# Side-chain swaps in an antibody Fv modelled against SpoVG

The target was the septation protein SpoVG from a Spirochaetota bacterium. The site comprised two strands and the loop joining them, a neighbouring stretch of sheet, and one face of a helix.

Target sequence: MHDIITEVRVFPKENLGKTLGFANITILDKFVVKNLRIVQGDKGIFIGMPSNKRKNGDFIDLFFPITQDARDLITNAILEKYKEISNDPSAVSS

Starting Fv: VH: EVQLVESGGGLVQPGGSLRLSCAASGFTIEFQLMHWVRQAPGKGLEWVASILLYEDKIYYADSVKGRFTISADTSKNTAYLQMNSLRAEDTAVYYCARESYLDSRSGISVILYWGQGTLVTVSS VL: DIQMTQSPSSLSASVGDRVTITCRASQSISNELAWYQQKPGKAPKLLIYSADKLFSGVPSRFSGSRSGTDFTLTISSLQPEDFATYYCQQSYSTPYTFGQGTKVEIK

The two are predicted to dock like this:
């Protein structure tokens, strides 16, 4: 149970380099944020926020946590679901 | 909220053994780089060992290789430090710590979360 | 192994003083350096990460900088609550290494 995050859906992917999959989160049963990335870094897994690519090649996040608590909340919610699906391949994100 | 709680410290004779535990809450330890860092009384910080269970990556300081073993149990969300062949110079407060990525774009990470520490005293 | 040489080992200063603590890496570590504050009986607390980035909630009187392998923590106007020991730490490669620490005392 994660405070404001009321649903998580995870879509594992293979052969995408450092990207392990994608996730959608539902906030307060009212808002959905899509296209969060599950990324394998050298020192653990982190969550990439949905973003647009600018003309100069830089990315700008469209949705992002402004506190560390919020970043941890999103990360933990998604990775708990990712672990659940990885341990039970028959589990399907709806 | 991320929390780390160490336990298992105490008084032990040279040559003895002790197992430290780090109970984690607010995150899944499998996916995050976990560290043990120690501090001898009145001295500085010394990194001891790290584990990233998801990738089977384990690292040790030269001073503890062959004597200490870091491990983790995902079912209990707990990391461990098994300390064997203890010496007087192993006397320290042992901290459990977690490395965290601080943004979603770059690979910038840092040891951010620390437990309260547990004291290990190796004395005759 | 990467050695972190921190100086000074201790200093005394008055409230309001500008304090500078230096850390030198024995080889390039890019920007992978953090500064920690530790008060007696407490775990270290992050101040600066990535050499020059201020961690959320840390007072703006703290700043970090890098010139090659030389790293500096600056306290622009020392406050009574800044009495502590400060450590630099590299995370470029294992083994992670800390500087020896700088004890800051208020006159």
């Amino acid at each position: 149970m994660h405070d404001i995050i009321t649903e998580v859906r995870v879509f594992p992917k293979e052969n995408l380099g450092k990207t392990l999959g994608f996730a959608n989160i539902t906030i307060l049963d009212k808002f959905v944020v899509k296209n969060l990335r599950i990324v394998q870094g050298d020192k653990g897994i982190f969550i990439g926020m949905p973003s647009n690519k600018r003309k100069n090649g830089d990315f700008i996040d469209l949705f992002f946590p402004i506190t560390q608590d919020a970043r941890d909340l999103i990360t933990n919610a998604i990775l708990e679901k990712y672990k659940e699906i990885s341990n039970d391949p028959s589990a399907v994100s709806s | 909220e991320v929390q780390l709680v160490e336990s298992g410290g105490g008084l032990v004779q040279p040559g003895g053994s002790l197992r430290l535990s780090c109970a984690a809450s607010g995150f899944t330890i499998e996916f995050q780089l976990m560290h043990w860092v120690r501090q001898a009384p009145g001295k500085g910080l010394e990194w001891v060992a790290s584990i990233l269970l998801y990738e089977d990556k384990i690292y040790y300081a030269d001073s503890v290789k062959g004597r200490f073993t870091i491990s983790a149990d995902t079912s209990k969300n707990t990391a461990y430090l098994q300390m064997n062949s203890l010496r007087a110079e192993d006397t320290a407060v042992y901290y459990c710590a977690r490395e965290s990525y601080l943004d979603s774009r770059s690979g910038i990470s840092v040891i951010l979360y620390w437990g309260q520490g547990t004291l290990v005293t190796v004395s005759s | 192994d990467i050695q972190m040489t921190q100086s000074p080992s201790s200093l005394s200063a008055s409230v309001g003083d500008r304090v500078t603590i230096t850390c030198r890496a024995s080889q390039s570590i890019s920007n992978e350096l953090a500064w920690y504050q530790q008060k007696p009986g407490k775990a270290p607390k992050l101040l600066i990460y990535s050499a020059d980035k201020l961690f959320s909630g840390v007072p703006s009187r703290f700043s970090g900088s890098r010139s090659g392998t030389d790293f500096t923590l600056t306290i622009s106007s020392l406050q009574p609550e800044d009495f502590a020991t400060y450590y630099c730490q590299q995370s470029y490669s294992t083994p992670y290494t800390f500087g020896q620490g700088t004890k800051v005392e208020i006159k």

Residues were numbered sequentially along each chain, without an antibody numbering scheme. Binder residues are labelled heavy or light, and all others belong to the target. Every structure and every effect on binding was a computed estimate, plausible at best and never measured.

In the starting model, heavy CDR1 lay against Ile45 and the helix, heavy CDR2 reached Gln40, and heavy CDR3 joined the light chain around Lys43. Each mutant was compared with its parent, the best design at that point.

## The helix face and the Gln40 strand

Heavy F31E produced a large predicted loss. The phenylalanine had nestled among Ile45, Leu79, Tyr82 and Lys83, with its backbone hydrogen-bonded to that of Ile45, whereas the glutamate could not be placed reliably. This largely nonpolar pocket probably could not accommodate a charge.

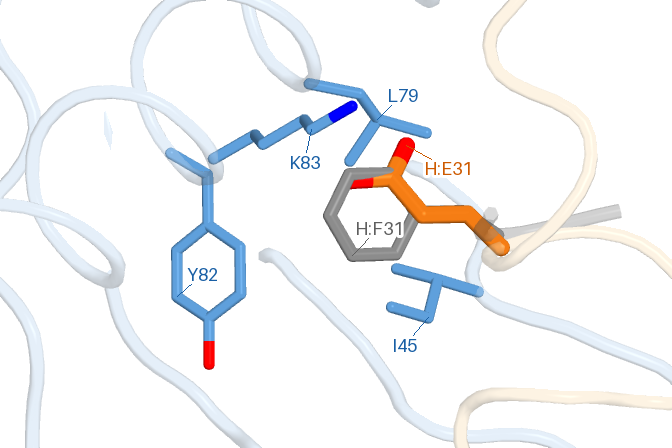
Heavy F31E is shown with Ile45, Leu79, Tyr82 and Lys83, the old side chain in gray, the new one in orange and target residues in blue. Each close-up shows one of several predicted models, with close polar atoms joined by dashes; a bond that most other predictions lack is treated as absent in the text.

Heavy E55K gave a predicted gain and became the parent. The lysine still lay against Gln40 but lacked the glutamate's hydrogen bond. Heavy Leu33 gained a backbone hydrogen bond with Lys43, and heavy Tyr54 traded contact with Leu20 for Gln40. These adjustments may have outweighed the missing bond.

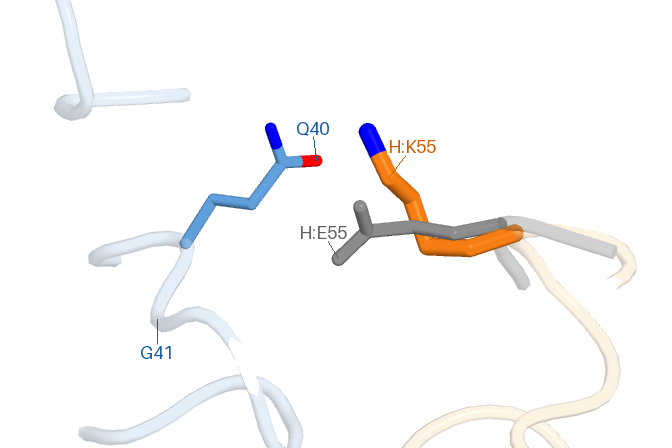
Heavy E55K is shown beside Gln40 and Gly41.

A predicted loss followed heavy L112Q. The glutamine kept the leucine's contact with Gln68 and added a hydrogen bond, while heavy Glu99 lost its packing against Lys43. The new bond may not have repaid the cost of removing water from an amide.

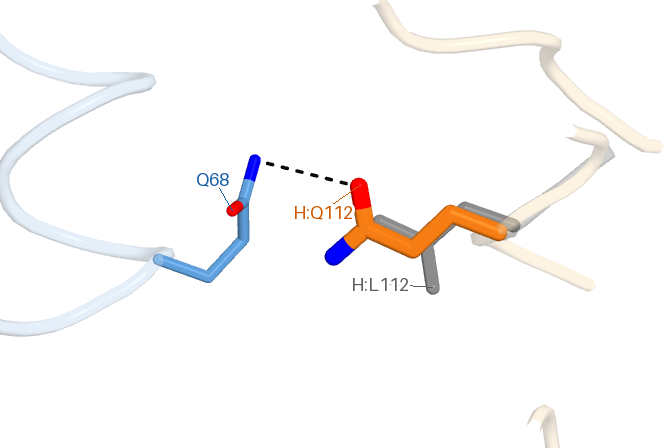
Heavy L112Q is shown beside Gln68.

Heavy Y54N brought a predicted gain and was carried forward. The tyrosine had rested on Gln40 and Ile45, whereas the asparagine hydrogen-bonded to Gln40, suggesting that a compact amide suited this polar neighbour. Lys43 also gained contact with heavy Ser109, while losing contact with heavy Leu52 and a salt bridge to light Glu32.

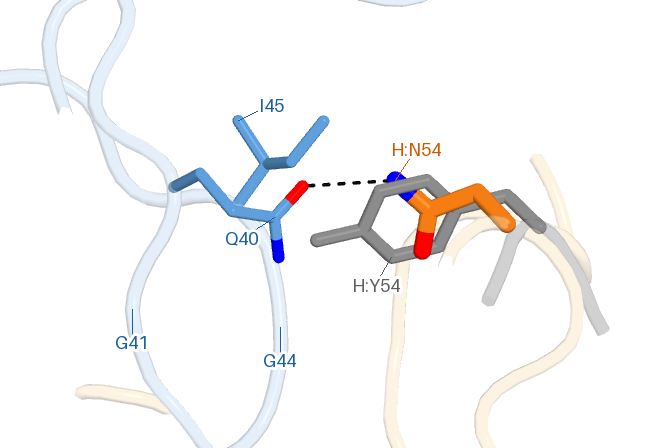
Heavy Y54N is shown with Gln40, Gly41, Gly44 and Ile45.

## The periphery and the Lys43 loop

Heavy M34I left predicted binding essentially unchanged and was not kept. Neither methionine nor isoleucine made a lasting contact with the target.

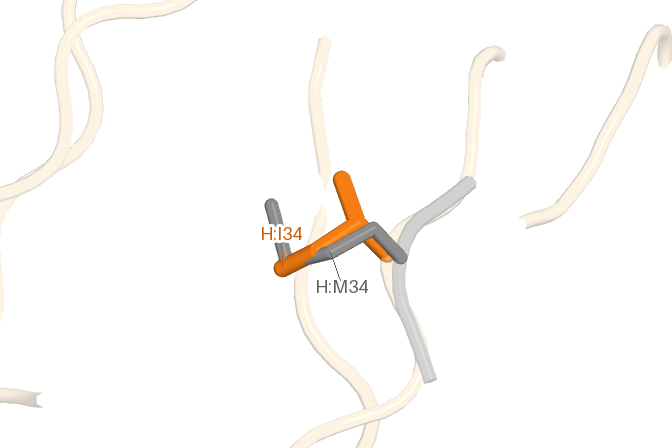
Heavy M34I is shown with no target residue near enough to draw.

The prediction was also neutral for heavy S106R, so the parent stood. Like the serine, the longer, charged arginine found no stable partner on the target.

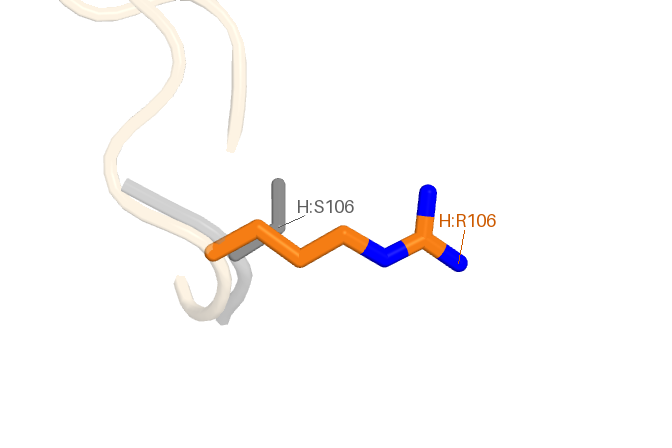
Heavy S106R is shown with no target residue in drawing range.

Heavy E99G led to a predicted loss. The glutamate had lain alongside Lys43 and formed a salt bridge with it, and glycine did neither. Light Glu32 regained its salt bridge to Lys43, heavy Leu52 regained its contact, and light Tyr96 exchanged a hydrogen bond to that lysine for packing. These changes apparently could not replace the acid, and glycine may also have loosened the binder's loop.

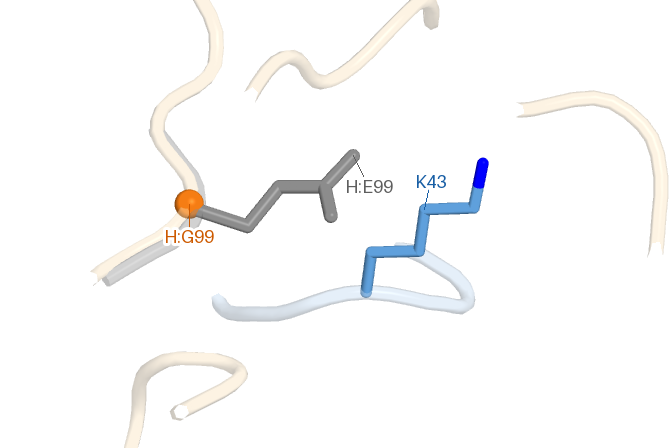
Heavy E99G is shown beside Lys43.

Light S91A made no appreciable difference to the prediction and was set aside. Both side chains only grazed Lys43, so the hydroxyl seemed dispensable in this parent.

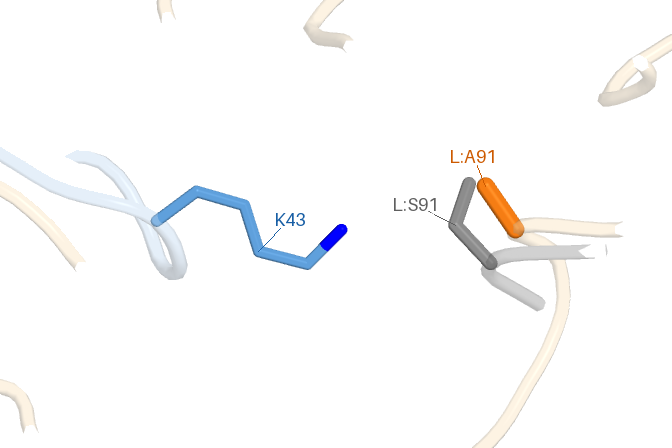
Light S91A is shown beside Lys43.

## Heavy CDR1 and CDR2 around Ile45

Together, heavy T28V and L53A yielded a predicted gain, and both entered the parent. The threonine had touched Lys83, while the valine settled against Leu79 and Glu80. Heavy position 53 had no persistent target contact before or after. Further away, heavy Ser104 gave up a hydrogen bond to Asp61 and met Phe46. Better nonpolar packing on the helix was a plausible cause, but neither swap was tested alone.

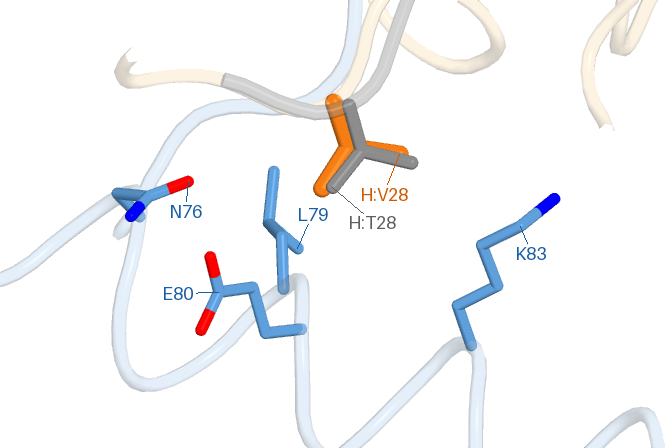
Heavy T28V is shown with Asn76, Leu79, Glu80 and Lys83.

Pairing heavy Q32L with heavy S106T resulted in a predicted loss. The glutamine's hydrogen bond to the Ile45 backbone disappeared, and the leucine only brushed Lys43, Gly44 and Ile45. Heavy position 106 remained disengaged. Heavy Val2 left Asp72, although heavy Glu30 and heavy Thr74 added contacts with Lys83. The lost hydrogen bond could explain the result, but the two swaps were not separated.

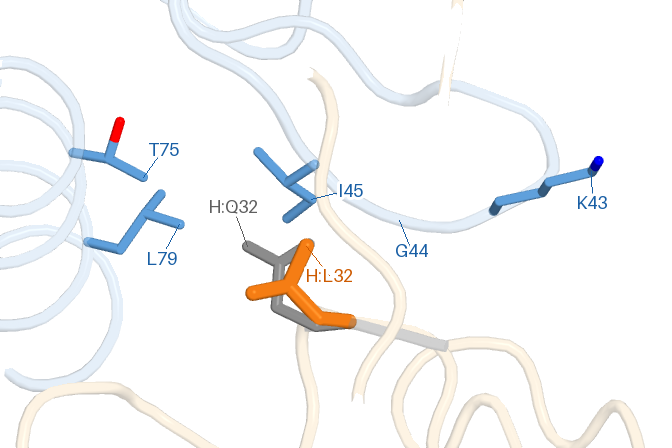
Heavy Q32L is shown with Lys43, Gly44, Ile45, Thr75 and Leu79.

For heavy N54L, the outcome was a predicted loss. Leucine leaned on Ile45 but could not reproduce the hydrogen bond to Gln40. Heavy Ser104 and light Ser91 regained hydrogen bonds, while heavy Ser104 and heavy Ser109 lost packing. As with the original tyrosine, contact with Ile45 seemed a poor substitute for the bond to Gln40.

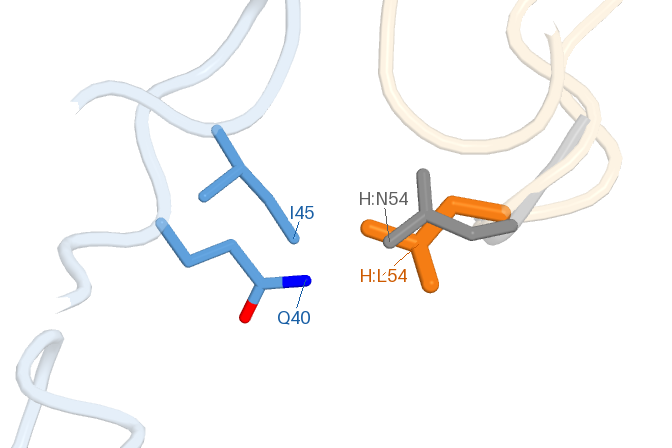
Heavy N54L is shown with Gln40 and Ile45.

Heavy N54D likewise gave a predicted loss. Although similar to asparagine in size, aspartate made only glancing contact with Gln40 and Ile45. Added contacts from heavy Leu52 to Lys43 and heavy Thr74 to Lys83 did not compensate. The position appeared to favor the amide's neutrality or its ability to donate a hydrogen bond.

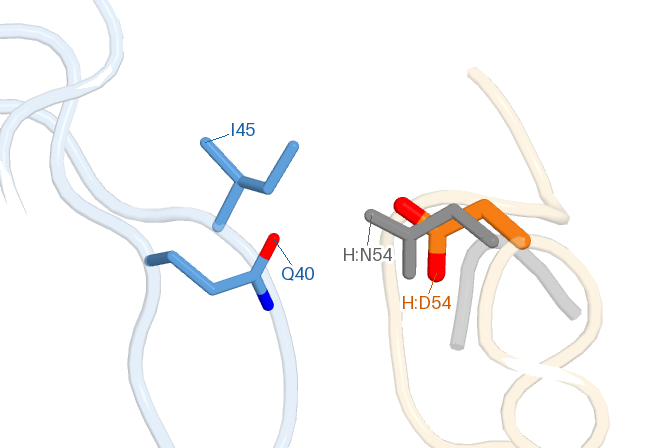
Heavy N54D is shown with Gln40 and Ile45.

Heavy F31W caused a large predicted loss. Tryptophan kept the phenylalanine's backbone hydrogen bond and the same pocket neighbours, and only the contact between heavy Val28 and Leu79 disappeared. The contacts did not explain so large an effect, though the bigger ring may have crowded the pocket.

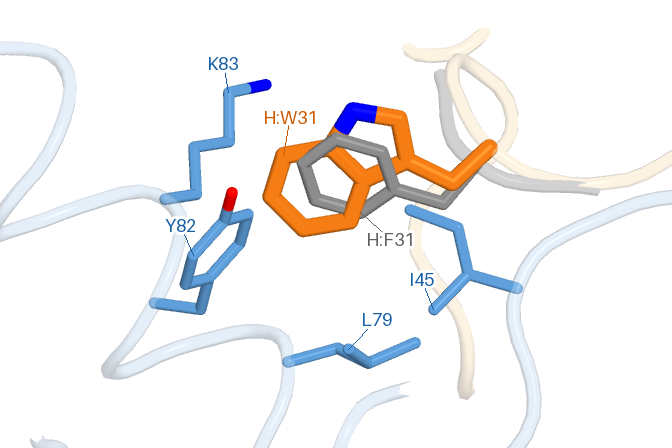
Heavy F31W is shown with Ile45, Leu79, Tyr82 and Lys83.

## Heavy CDR3 and its surroundings

With heavy L102R, predicted binding stayed level and the parent was retained. The leucine had skimmed Gln68 and Arg71, and the arginine hydrogen-bonded to Gln68. Light Phe55 lost contact with that same residue, possibly cancelling any benefit, and heavy Ser104 shifted from Phe46 to Gly48.

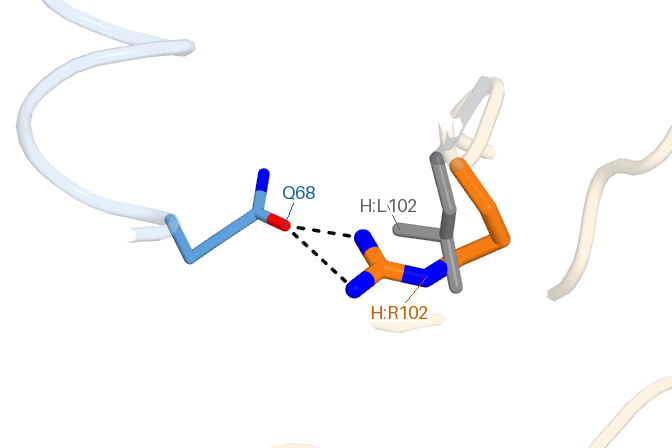
Heavy L102R is shown beside Gln68.

Heavy S104E was predicted to be neutral and was not adopted. The glutamate kept the serine's contact with Phe46, reached Gly48, hydrogen-bonded to the Met49 backbone and formed a salt bridge with Arg37. It also approached the negatively charged Asp61, and light Phe55 again left Gln68. These costs may have offset the additions.

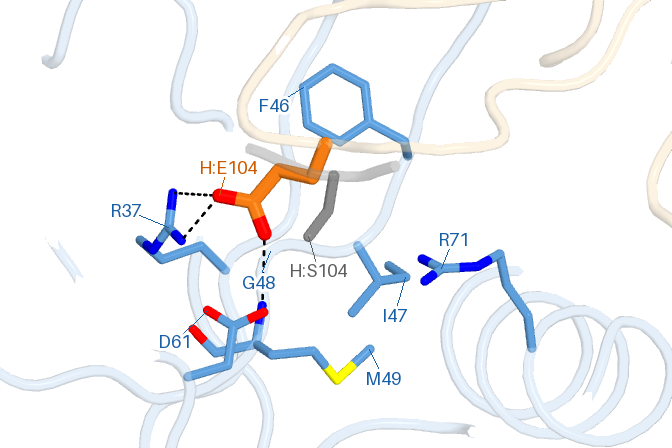
Heavy S104E is shown with nearby residues including Arg37, Phe46, Gly48, Met49 and Asp61.

Neither a gain nor a loss was predicted for heavy R105K, leaving the parent in place. The arginine had rested on Phe59 and formed a salt bridge with Asp61. The lysine instead hydrogen-bonded to the Phe59 backbone and lay against Asp61, apparently an even exchange.

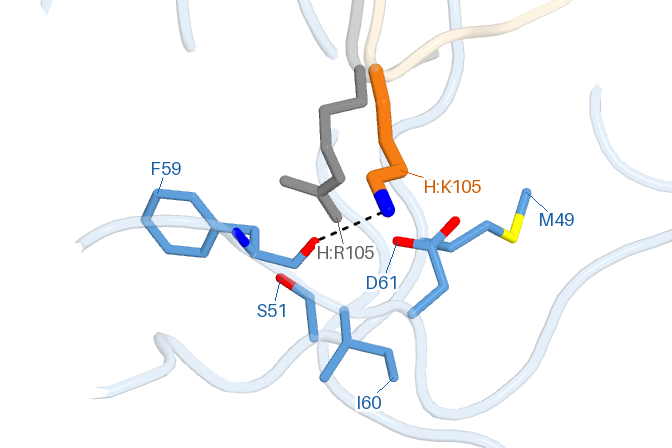
Heavy R105K is shown with Met49, Ser51, Phe59, Ile60 and Asp61.

The mutant combining heavy N54I and E99Y showed a predicted loss. Isoleucine scarcely reached Gln40 or Ile45 and lacked the asparagine's hydrogen bond, while tyrosine touched Lys43 without the glutamate's salt bridge. Heavy Val28 left Leu79, heavy Leu52 left Gly44, and heavy Ser104 moved from Phe46 to Gly48, Met49 and Asp61. Earlier mutants suggested that both missing polar bonds mattered, but their shares here were unresolved.

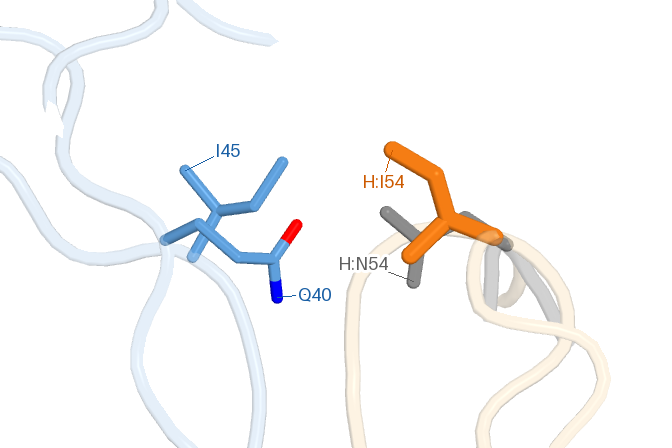
Heavy N54I is shown with Gln40 and Ile45.

## The interface as a whole

The best design carried heavy T28V, L53A, Y54N and E55K. It showed a large predicted gain over the starting Fv, and its interface was modelled with confidence.

Final Fv: VH: EVQLVESGGGLVQPGGSLRLSCAASGFVIEFQLMHWVRQAPGKGLEWVASILANKDKIYYADSVKGRFTISADTSKNTAYLQMNSLRAEDTAVYYCARESYLDSRSGISVILYWGQGTLVTVSS VL: DIQMTQSPSSLSASVGDRVTITCRASQSISNELAWYQQKPGKAPKLLIYSADKLFSGVPSRFSGSRSGTDFTLTISSLQPEDFATYYCQQSYSTPYTFGQGTKVEIK

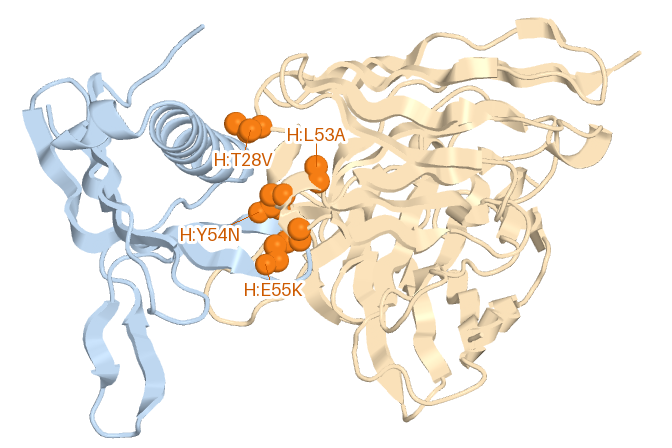
The final complex is shown with the target in pale blue, the binder in pale orange and the side chains that differ from the start as orange spheres.

The predictions favored phenylalanine at heavy 31 in the pocket between Ile45 and the helix, asparagine at heavy 54 bonded to Gln40, and glutamate at heavy 99 paired with Lys43. They also preferred lysine to glutamate at heavy 55, and leucine to glutamine at heavy 112. Support for valine at heavy 28, alanine at heavy 53 and glutamine at heavy 32 came only from paired swaps. Heavy Tyr101 on the Lys43 loop, and heavy Arg98 and Tyr113 at Asp72, also formed part of the modelled interface but were never varied.

The swaps tried at heavy 34, 102, 104 and 105, at light 91, and singly at heavy 106 made little predicted difference, even where they added contacts. The predictions argued most strongly against an acid or a larger ring at heavy 31. They also disfavored hydrophobic or acidic side chains at heavy 54, and removal of the acid at heavy 99.